An asparagine on a β-strand of mitochondrial glutaredoxin-2 stands out at this site, a polar amide among leucines and isoleucines, with helices bearing charged side chains on either side. The binder is a 124-residue nanobody, numbered sequentially along its chain, as is the target. All structures and binding effects here are computed, and none has been measured.

Target sequence: MASPKAVEVKNLISSDKVVIFSKTYCPYCKLAKEIFDKLKENYTAIELDLRDDGEEIQGILGEITGAKTVPRVFVKGNCLGGGSDVKTLYEKGELKTLVDA

Starting nanobody: QVQLVESVGGLVQPGDSLRLSCAASGPIFFNNNMAWFRQVPGKEREFVSHINIFGGTKYADSVEGRFTISRDSAKRTVYLQMNTLAPEDTAAYYCAAVLYAKRGGKPRFIIRSWGQGTLVTVSS

Structure prediction before any mutation:
């Protein structure tokens, strides 16, 4: 059975069309946010540095996505990776396709 | 550039089982959902099975109950266990990296990458 915290993280991932696990000071997190701004898409940013459970969430993200780093970006429940991965999808037009699907 | 590598398929008899595997790079494996499709010559590729990073699965009606998709994150490998094979299952099987969307209750797949395909033949 998944832990209560893992269930909470899965619920956070599904809480919006676009969910970005982020830290307020992170330049790559800003890049990801700017990309969705360019697409005129709203997003939920979960600022792990402002949460008491931020490190626990980060650990669970590492287990399910293969990486603990921020940003961790989800669109419609699909893990897209980090800031550079989102940029690549955006440049190929694939991010817009996913968002509009 | 080799992104998705399927195992060798095979020639089997009706009722037999066969397990296919598909090895992926870490970025491909973790930044996508994984799926199997198949193609009978002269027909379009059809969906077989899908698994997301949380382990959630979906199956085509024709294989549900007989086929099982699974993933091994440590090996970055997805599997298709095919039980109770019938001649109708004869096809080229393709591993795919996909993004999944759902609109109006109908699944949509954005195919990001295909494997080379592997032939499974079920004789009589």
């Amino acid at each position: 059975m998944a832990s209560p915290k893992a269930v909470e993280v899965k619920n956070l991932i599904s809480s919006d069309k676009v969910v970005i696990f982020s830290k307020t000071y992170c330049p790559y997190c800003k890049l990801a946010k700017e990309i969705f701004d360019k697409l005129k898409e709203n997003y939920t940013a979960i600022e792990l540095d402002l949460r008491d459970d931020g490190e626990e969430i980060q650990g669970i993200l590492g287990e399910i996505t293969g990486a603990k780093t921020v940003p961790r970006v989800f669109v419609k429940g699909n893990c897209l990776g980090g800031g550079s991965d989102v940029k690549t999808l955006y440049e190929k037009g694939e991010l817009k396709t996913l968002v509009d699907a | 550039q080799v992104q998705l590598v399927e195992s060798v398929g095979g020639l089997v008899q009706p009722g037999d089982s066969l397990r296919l595997s598909c090895a992926a790079s870490g970025p491909i494996f973790f930044n996508n959902n994984m799926a199997w499709f198949r193609q009978v010559p002269g027909k379009e590729r059809e969906f077989v099975s899908h698994i997301n990073i949380f382990g959630g699965t979906k199956y085509a009606d024709s294989v549900e109950g007989r086929f099982t998709i699974s993933r091994d994150s440590a090996k970055r490998t997805v599997y298709l266990q095919m039980n109770t094979l019938a001649p109708e299952d004869t096809a080229a099987y393709y591993c795919a990296a996909v993004l999944y969307a759902k609109r109006g209750g109908k699944p949509r797949f954005i195919i990001r990458s295909w494997g080379q395909g592997t032939l499974v033949t079920v004789s009589s």

That asparagine is the target's Asn78, and it hydrogen-bonds to the nanobody's Asn33 and the backbone of its Tyr100. In CDR1, Phe30 lies against target Thr65 and Gly66, and Asn31 against Leu80. In CDR2, Phe54 covers target Lys10, Ile13 and Ile64. From CDR3, Leu99 meets target Asn78, Leu80 and Leu98, Ile110 meets Thr97 and Leu98, and Arg112 rests on Leu89 while pairing with Glu94. Each variant is built on and compared with the best design so far, called the reference.

Changing Lys102 to Glu in CDR3 is predicted to stabilize the complex. The lysine has no lasting contact with the target, and the glutamate only grazes the target's terminal Ala101. The contacts explain little, though the charge reversal may suit the wider electrostatic surroundings. Glu102 joins the reference.

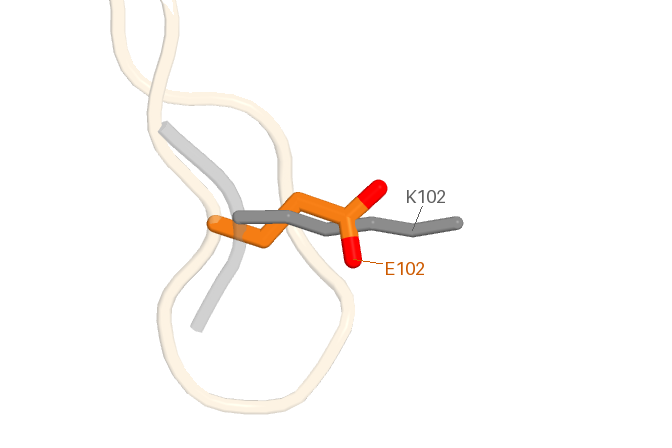
Lys102 to Glu, with the old side chain gray and the new one orange; target residues, blue in the close-ups, are too distant to be drawn here. Throughout, dashed lines are the polar contacts of just the one model drawn; the text follows the consensus of the predictions, so the two can differ.

With Asn31 to Asp in CDR1, predicted binding is far weaker. The asparagine sits against target Leu80, whereas the aspartate variant cannot be placed with confidence. The two side chains have nearly the same shape, so the likely problem is a negative charge beside a hydrophobic surface, with the target's Asp85 nearby. Asn31 stays.

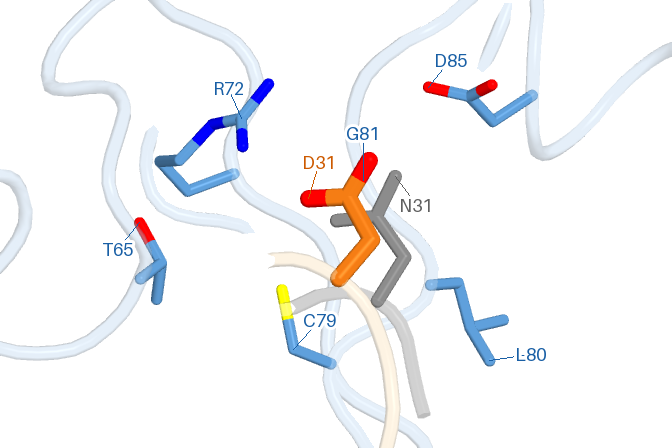
Asn31 to Asp, shown with target Thr65, Arg72, Leu80 and Asp85.

A variant combining Phe30 to Leu and Phe54 to Ile comes out far behind in the prediction. The rings cover target Thr65 and Gly66 from CDR1, and Lys10, Ile13 and Ile64 from CDR2; without them, no reliable pose emerges. Smaller, branched side chains may cover too little surface, but the loss cannot be apportioned between the changes. Both are discarded.

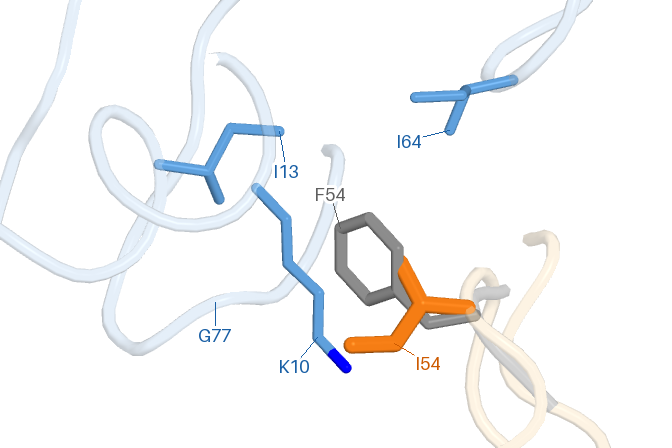
Phe54 to Ile, laid onto the earlier pose, with target Lys10, Ile13 and Ile64.

On its own, Phe30 to Tyr is predicted to diminish binding. The ring still lies on target Thr65 and Gly66, but the nanobody's Asn31 leaves Leu80, and its Arg103 loses a hydrogen bond to the backbone of target Asp100. Making room for the hydroxyl may disturb how the nanobody sits. Phe30 is retained.

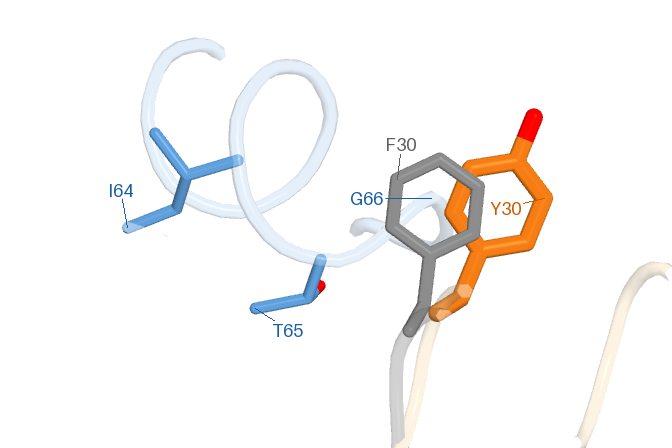
Phe30 to Tyr beside target Ile64, Thr65 and Gly66.

Gly56 to Asp, in CDR2, is predicted to boost binding. The glycine makes no steady contact, while the aspartate forms a salt bridge with target Lys10, the residue on which the nanobody's Phe54 already rests. That charge pair plausibly outweighs the loss of packing between Arg112 and target Leu89. Asp56 is carried forward.

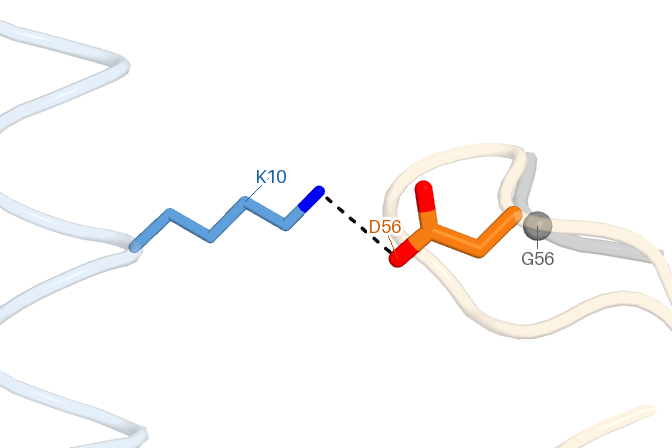
Gly56 to Asp with target Lys10.

Replacing CDR3's Arg103 with Met is predicted to destabilize the complex. Arginine donates a hydrogen bond to the backbone of target Asp100; methionine has no side-chain donor and merely brushes the target's Ala101. The nanobody's Arg112 regains Leu89, but this apparently does not make up for the polar contact. Arg103 remains.

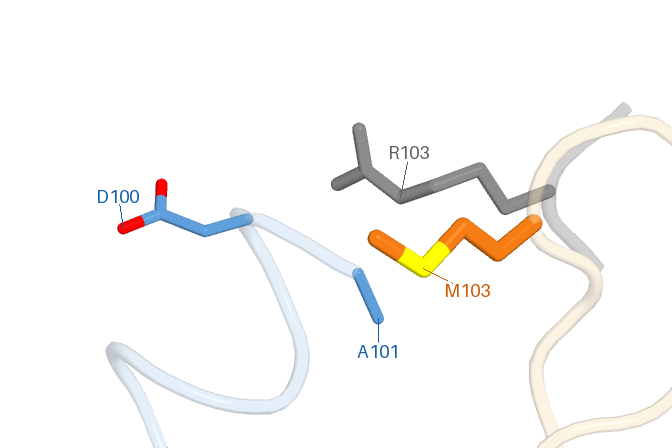
Arg103 to Met near target Asp100 and Ala101.

Ile53 to Val in CDR2 leaves predicted binding about the same. Isoleucine lightly touches target Ile64, Thr65, Phe74 and Cys79, whereas valine settles on Ile64, and the nanobody's Arg112 again reaches Leu89. This hydrophobic spot seems to accept either branched side chain. The reference keeps Ile53.

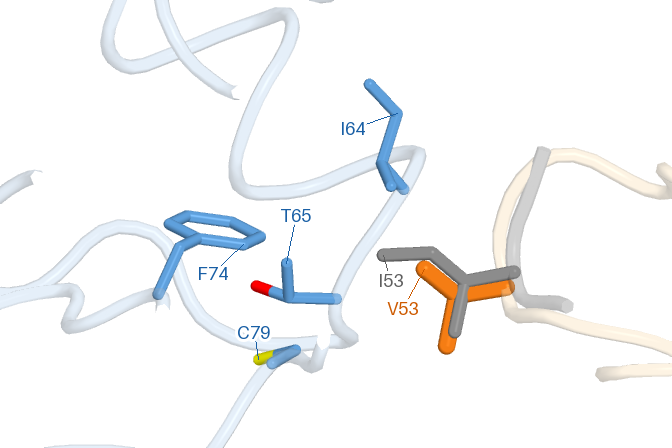
Ile53 to Val among target Ile64, Thr65, Phe74 and Cys79.

When Ile53 to Val is paired with Leu99 to Asp, the variant is predicted to bind far worse. Leu99 fits against target Asn78, Leu80 and Leu98, and the new variant has no dependable pose. Since the valine alone is neutral, the aspartate is the probable cause: burying a carboxylate against leucines strips away its water with little in return. Neither change is kept.

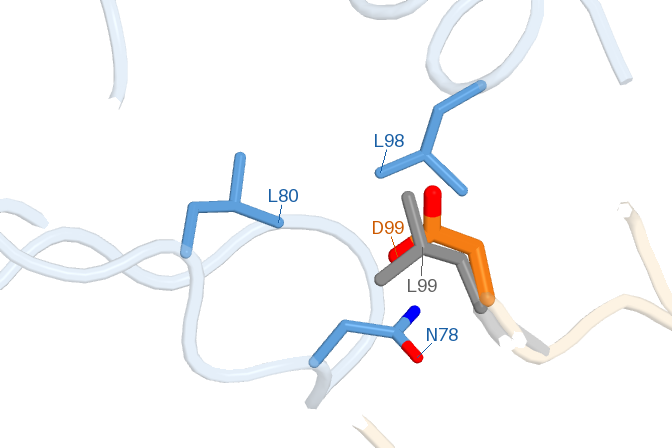
Leu99 to Asp, laid onto the earlier pose, with target Asn78, Leu80 and Leu98.

For Phe30 to Pro, predicted binding is much weaker. Proline holds target Thr65 but not Gly66. The nanobody's Asn31 trades Leu80 for a backbone hydrogen bond with Thr65, and its Arg112 loses the Glu94 salt bridge, although Leu99 picks up target Leu89 and Ile110 picks up Glu94. Losing the broad ring, perhaps aggravated by proline's backbone restraint, seems to unsettle even distant contacts. The change is dropped.

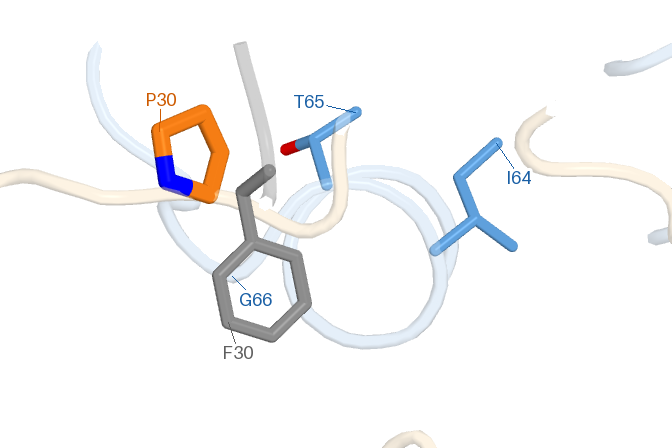
Phe30 to Pro beside target Ile64, Thr65 and Gly66.

Phe54 to Leu comes out behind in the prediction. Leucine keeps target Lys10 and Ile13 but gives up Ile64. The neighboring Ile53 moves against target Ile64 and Thr65, yet Asp56 loses its salt bridge to Lys10. The phenyl ring probably both spans the patch and helps position the lysine, and it stays.

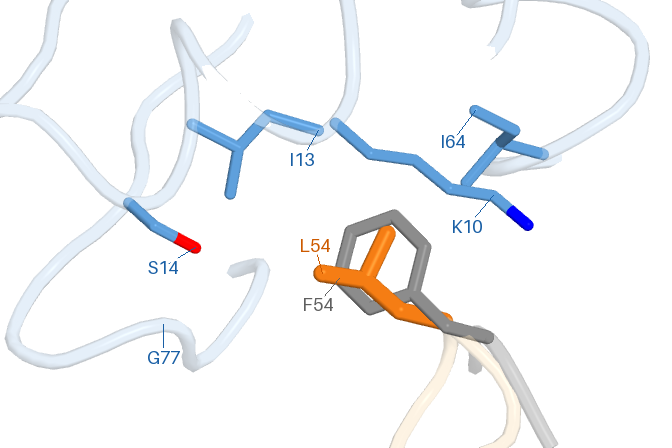
Phe54 to Leu with target Lys10, Ile13 and Ile64.

Turning Arg112 to Asp in CDR3 is predicted to destabilize the complex severely. The salt bridge with target Glu94 disappears, the aspartate finds no lasting partner, and the nanobody's Asn31 comes off Leu80. A short acid cannot replace the long cation and may be repelled by the glutamate. Arg112 is retained.

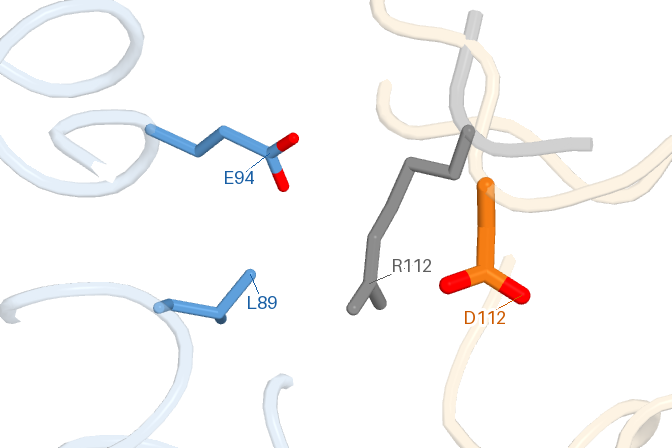
Arg112 to Asp near target Leu89 and Glu94.

Asn31 to Ser together with Asn32 to Val is predicted to diminish binding sharply. Ser31 leaves target Leu80 to pack and hydrogen-bond with Thr65, while position 32 skims target Cys79 as before. The nanobody's Phe30 gains Ala67 and its Leu99 gains Leu89, but Arg112 loses Glu94. The new hydrogen bonds seem to belong to a less favorable seating, though neither change is isolated. Both are set aside.

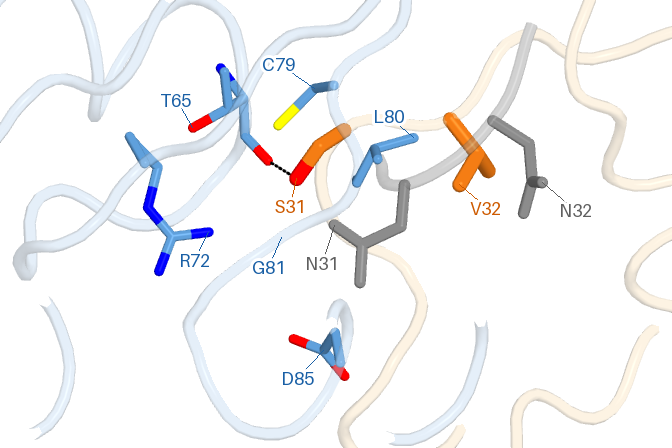
Asn31 to Ser and Asn32 to Val, with target Thr65, Cys79 and Leu80.

The combination of Phe54 to Leu and Asp56 to Glu is predicted to bind worse. Leu54 now holds only target Lys10, and Glu56 makes no steady contact, although the nanobody's Ile53 gains Ile64. Leu54 alone already costs the Lys10 salt bridge, so all we learn about the longer acid is that it does not restore it. The reference is unchanged.

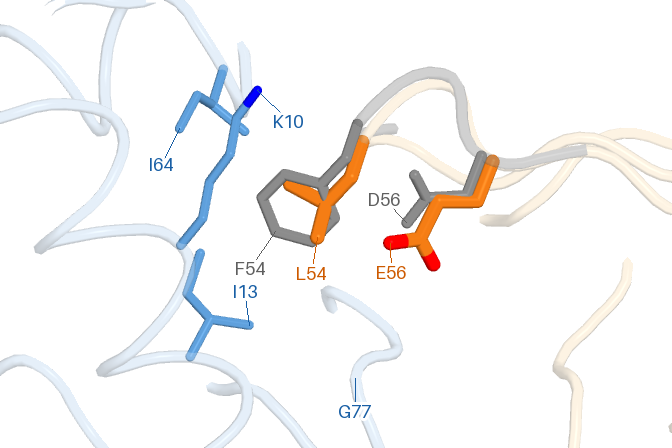
Phe54 to Leu and Asp56 to Glu, with target Lys10, Ile13 and Ile64.

Asn31 to Phe comes out far behind in the prediction. The ring finds no stable contact in place of target Leu80, and the pose shifts. The nanobody's Ile28 takes up Gly66 and its Phe29 takes up Leu80 and Gly81, while Phe30 loses Thr65 and Gly66 and Arg112 loses Glu94. The ring is probably too bulky for the original arrangement, so Asn31 stays.

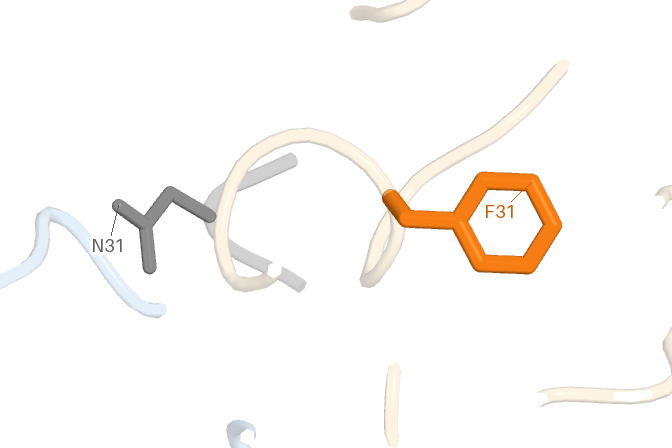
Asn31 to Phe, with the old binder laid onto the new pose and no target residue near enough to draw.

Changing Phe30 to Gly makes predicted binding far weaker. Glycine only skims target Thr65, Gly66 and Ala67. As with proline, the nanobody's Asn31 moves from Leu80 to Thr65 and Arg112 parts from Glu94. That such different backbones give the same pattern suggests the missing ring is the common cause. Phe30 remains.

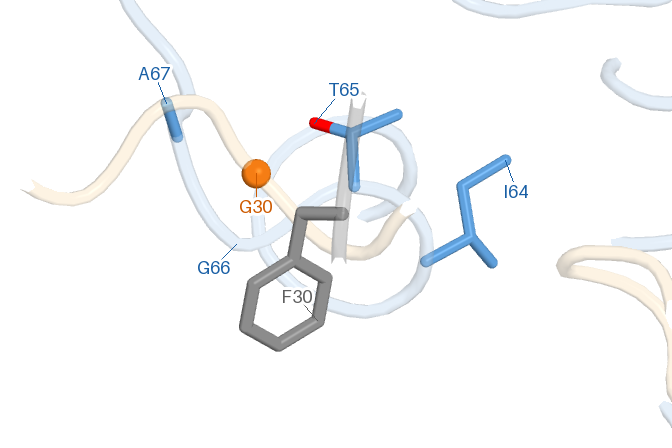
Phe30 to Gly with target Ile64, Thr65, Gly66 and Ala67.

Glu102 to Phe is predicted to destabilize the complex. The glutamate's faint touch on the target's Ala101 goes, and the ring has no steady partner. Again the contacts say little, but glutamate now leads both lysine and phenylalanine, consistent with an exposed position that favors an acid. Glu102 is kept.

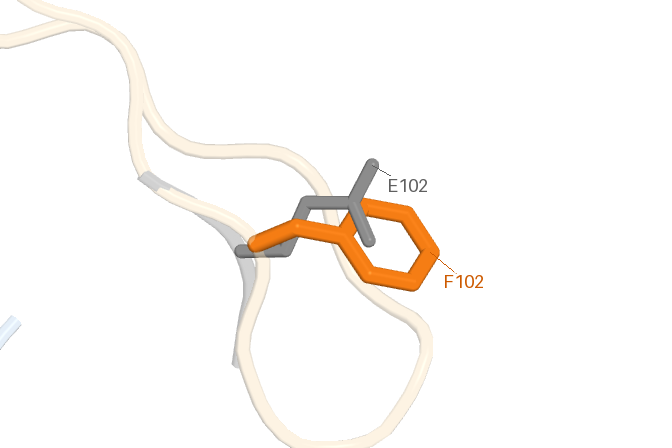
Glu102 to Phe, with no target residue close enough to be drawn.

With Leu99 to Tyr and the nanobody's Ala101 to Val, predicted binding is stronger. Tyrosine keeps leucine's partners, target Asn78, Leu80 and Leu98. Valine rests against the target's Ala101, where alanine only brushed that residue and Lys76. The nanobody's Ile53 gains Ile64, and its Ile110 lets go of Thr97. The larger side chains may fill the interface better, but neither can be credited alone. Both enter the reference.

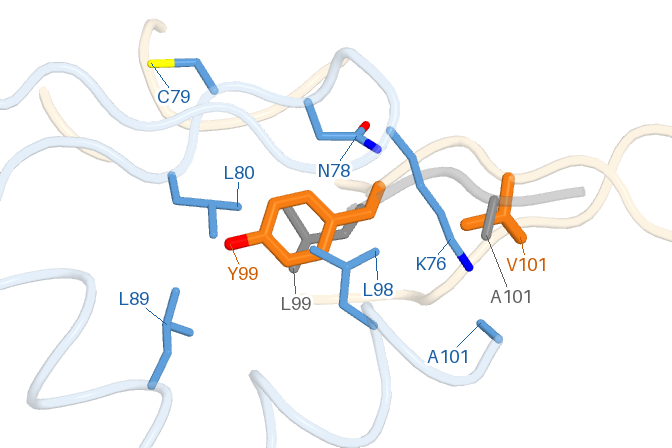
Leu99 to Tyr and Ala101 to Val, with target Lys76, Asn78, Leu80, Leu98 and Ala101.

Asn31 to Pro is predicted to diminish binding greatly. Proline gives up target Leu80 for glancing contact with Ile64 and Thr65. The nanobody's Ile53 loses its packing on Ile64, although Asn33 recovers a hydrogen bond to Asn78 that the reference lacks. Proline has no side-chain amide and restricts the backbone, either of which could misalign CDR1. It is not adopted.

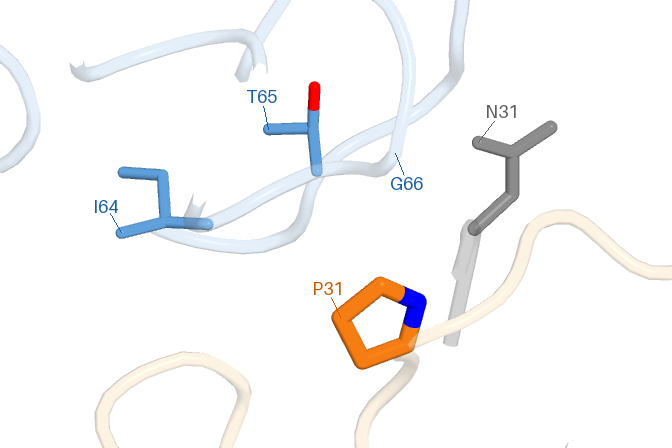
Asn31 to Pro, with the old binder laid onto the new pose, beside target Ile64, Thr65 and Gly66.

A variant with Asn31 to Ile and Arg112 to Tyr is predicted to bind much worse. Ile31 has no lasting contact, and Tyr112 lies on target Leu98 instead of pairing with Glu94. The pose shifts: the nanobody's Ile28 meets Gly66 and its Phe29 meets Cys79 and Leu80, while Phe30 and Ile53 lose their packing. This resembles the Phe31 variant, but either change could contribute, and neither is kept.

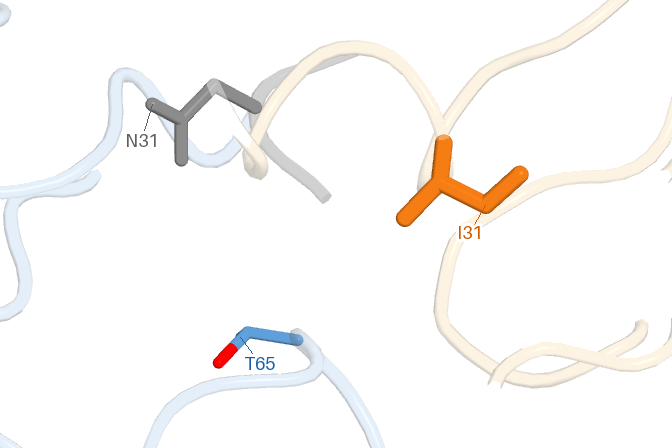
Asn31 to Ile, with the old binder laid onto the new pose, near target Thr65.

The best design overall carries Gly56 to Asp, Leu99 to Tyr, Ala101 to Val and Lys102 to Glu. It is predicted to bind far better than the starting nanobody, and its interface is modelled with confidence.

Final nanobody: QVQLVESVGGLVQPGDSLRLSCAASGPIFFNNNMAWFRQVPGKEREFVSHINIFGDTKYADSVEGRFTISRDSAKRTVYLQMNTLAPEDTAAYYCAAVYYVERGGKPRFIIRSWGQGTLVTVSS

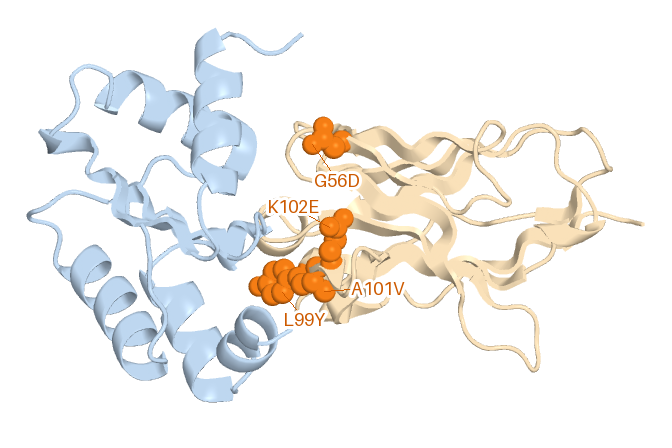
The final complex, with the target pale blue, the binder pale orange and side chains that differ from the start as orange spheres.

For this target, the predictions favor a largely hydrophobic interface flanked by charge pairs. The binder's position 30 wants phenylalanine over target Thr65 and Gly66, and position 54 wants another across Lys10, Ile13 and Ile64, with isoleucine or valine at 53. Position 31 favors a small, neutral asparagine against target Leu80; every variant replacing it falls far behind. Position 99 suits a large, uncharged side chain over target Asn78, Leu80 and Leu98, best seen as tyrosine together with Val101. Alongside it, the binder's Tyr100 backbone bonds to Asn78 and its Ile110 covers Leu98.

At the edges, the predictions favor Asp56 facing target Lys10 and Arg112 facing target Glu94, with glutamate at binder position 102 and arginine rather than methionine at 103. They argue against acids at 31, 99 or 112, against shrinking either phenylalanine or adding a hydroxyl at 30, and against new CDR1 contacts gained at the cost of Asn31's place on target Leu80.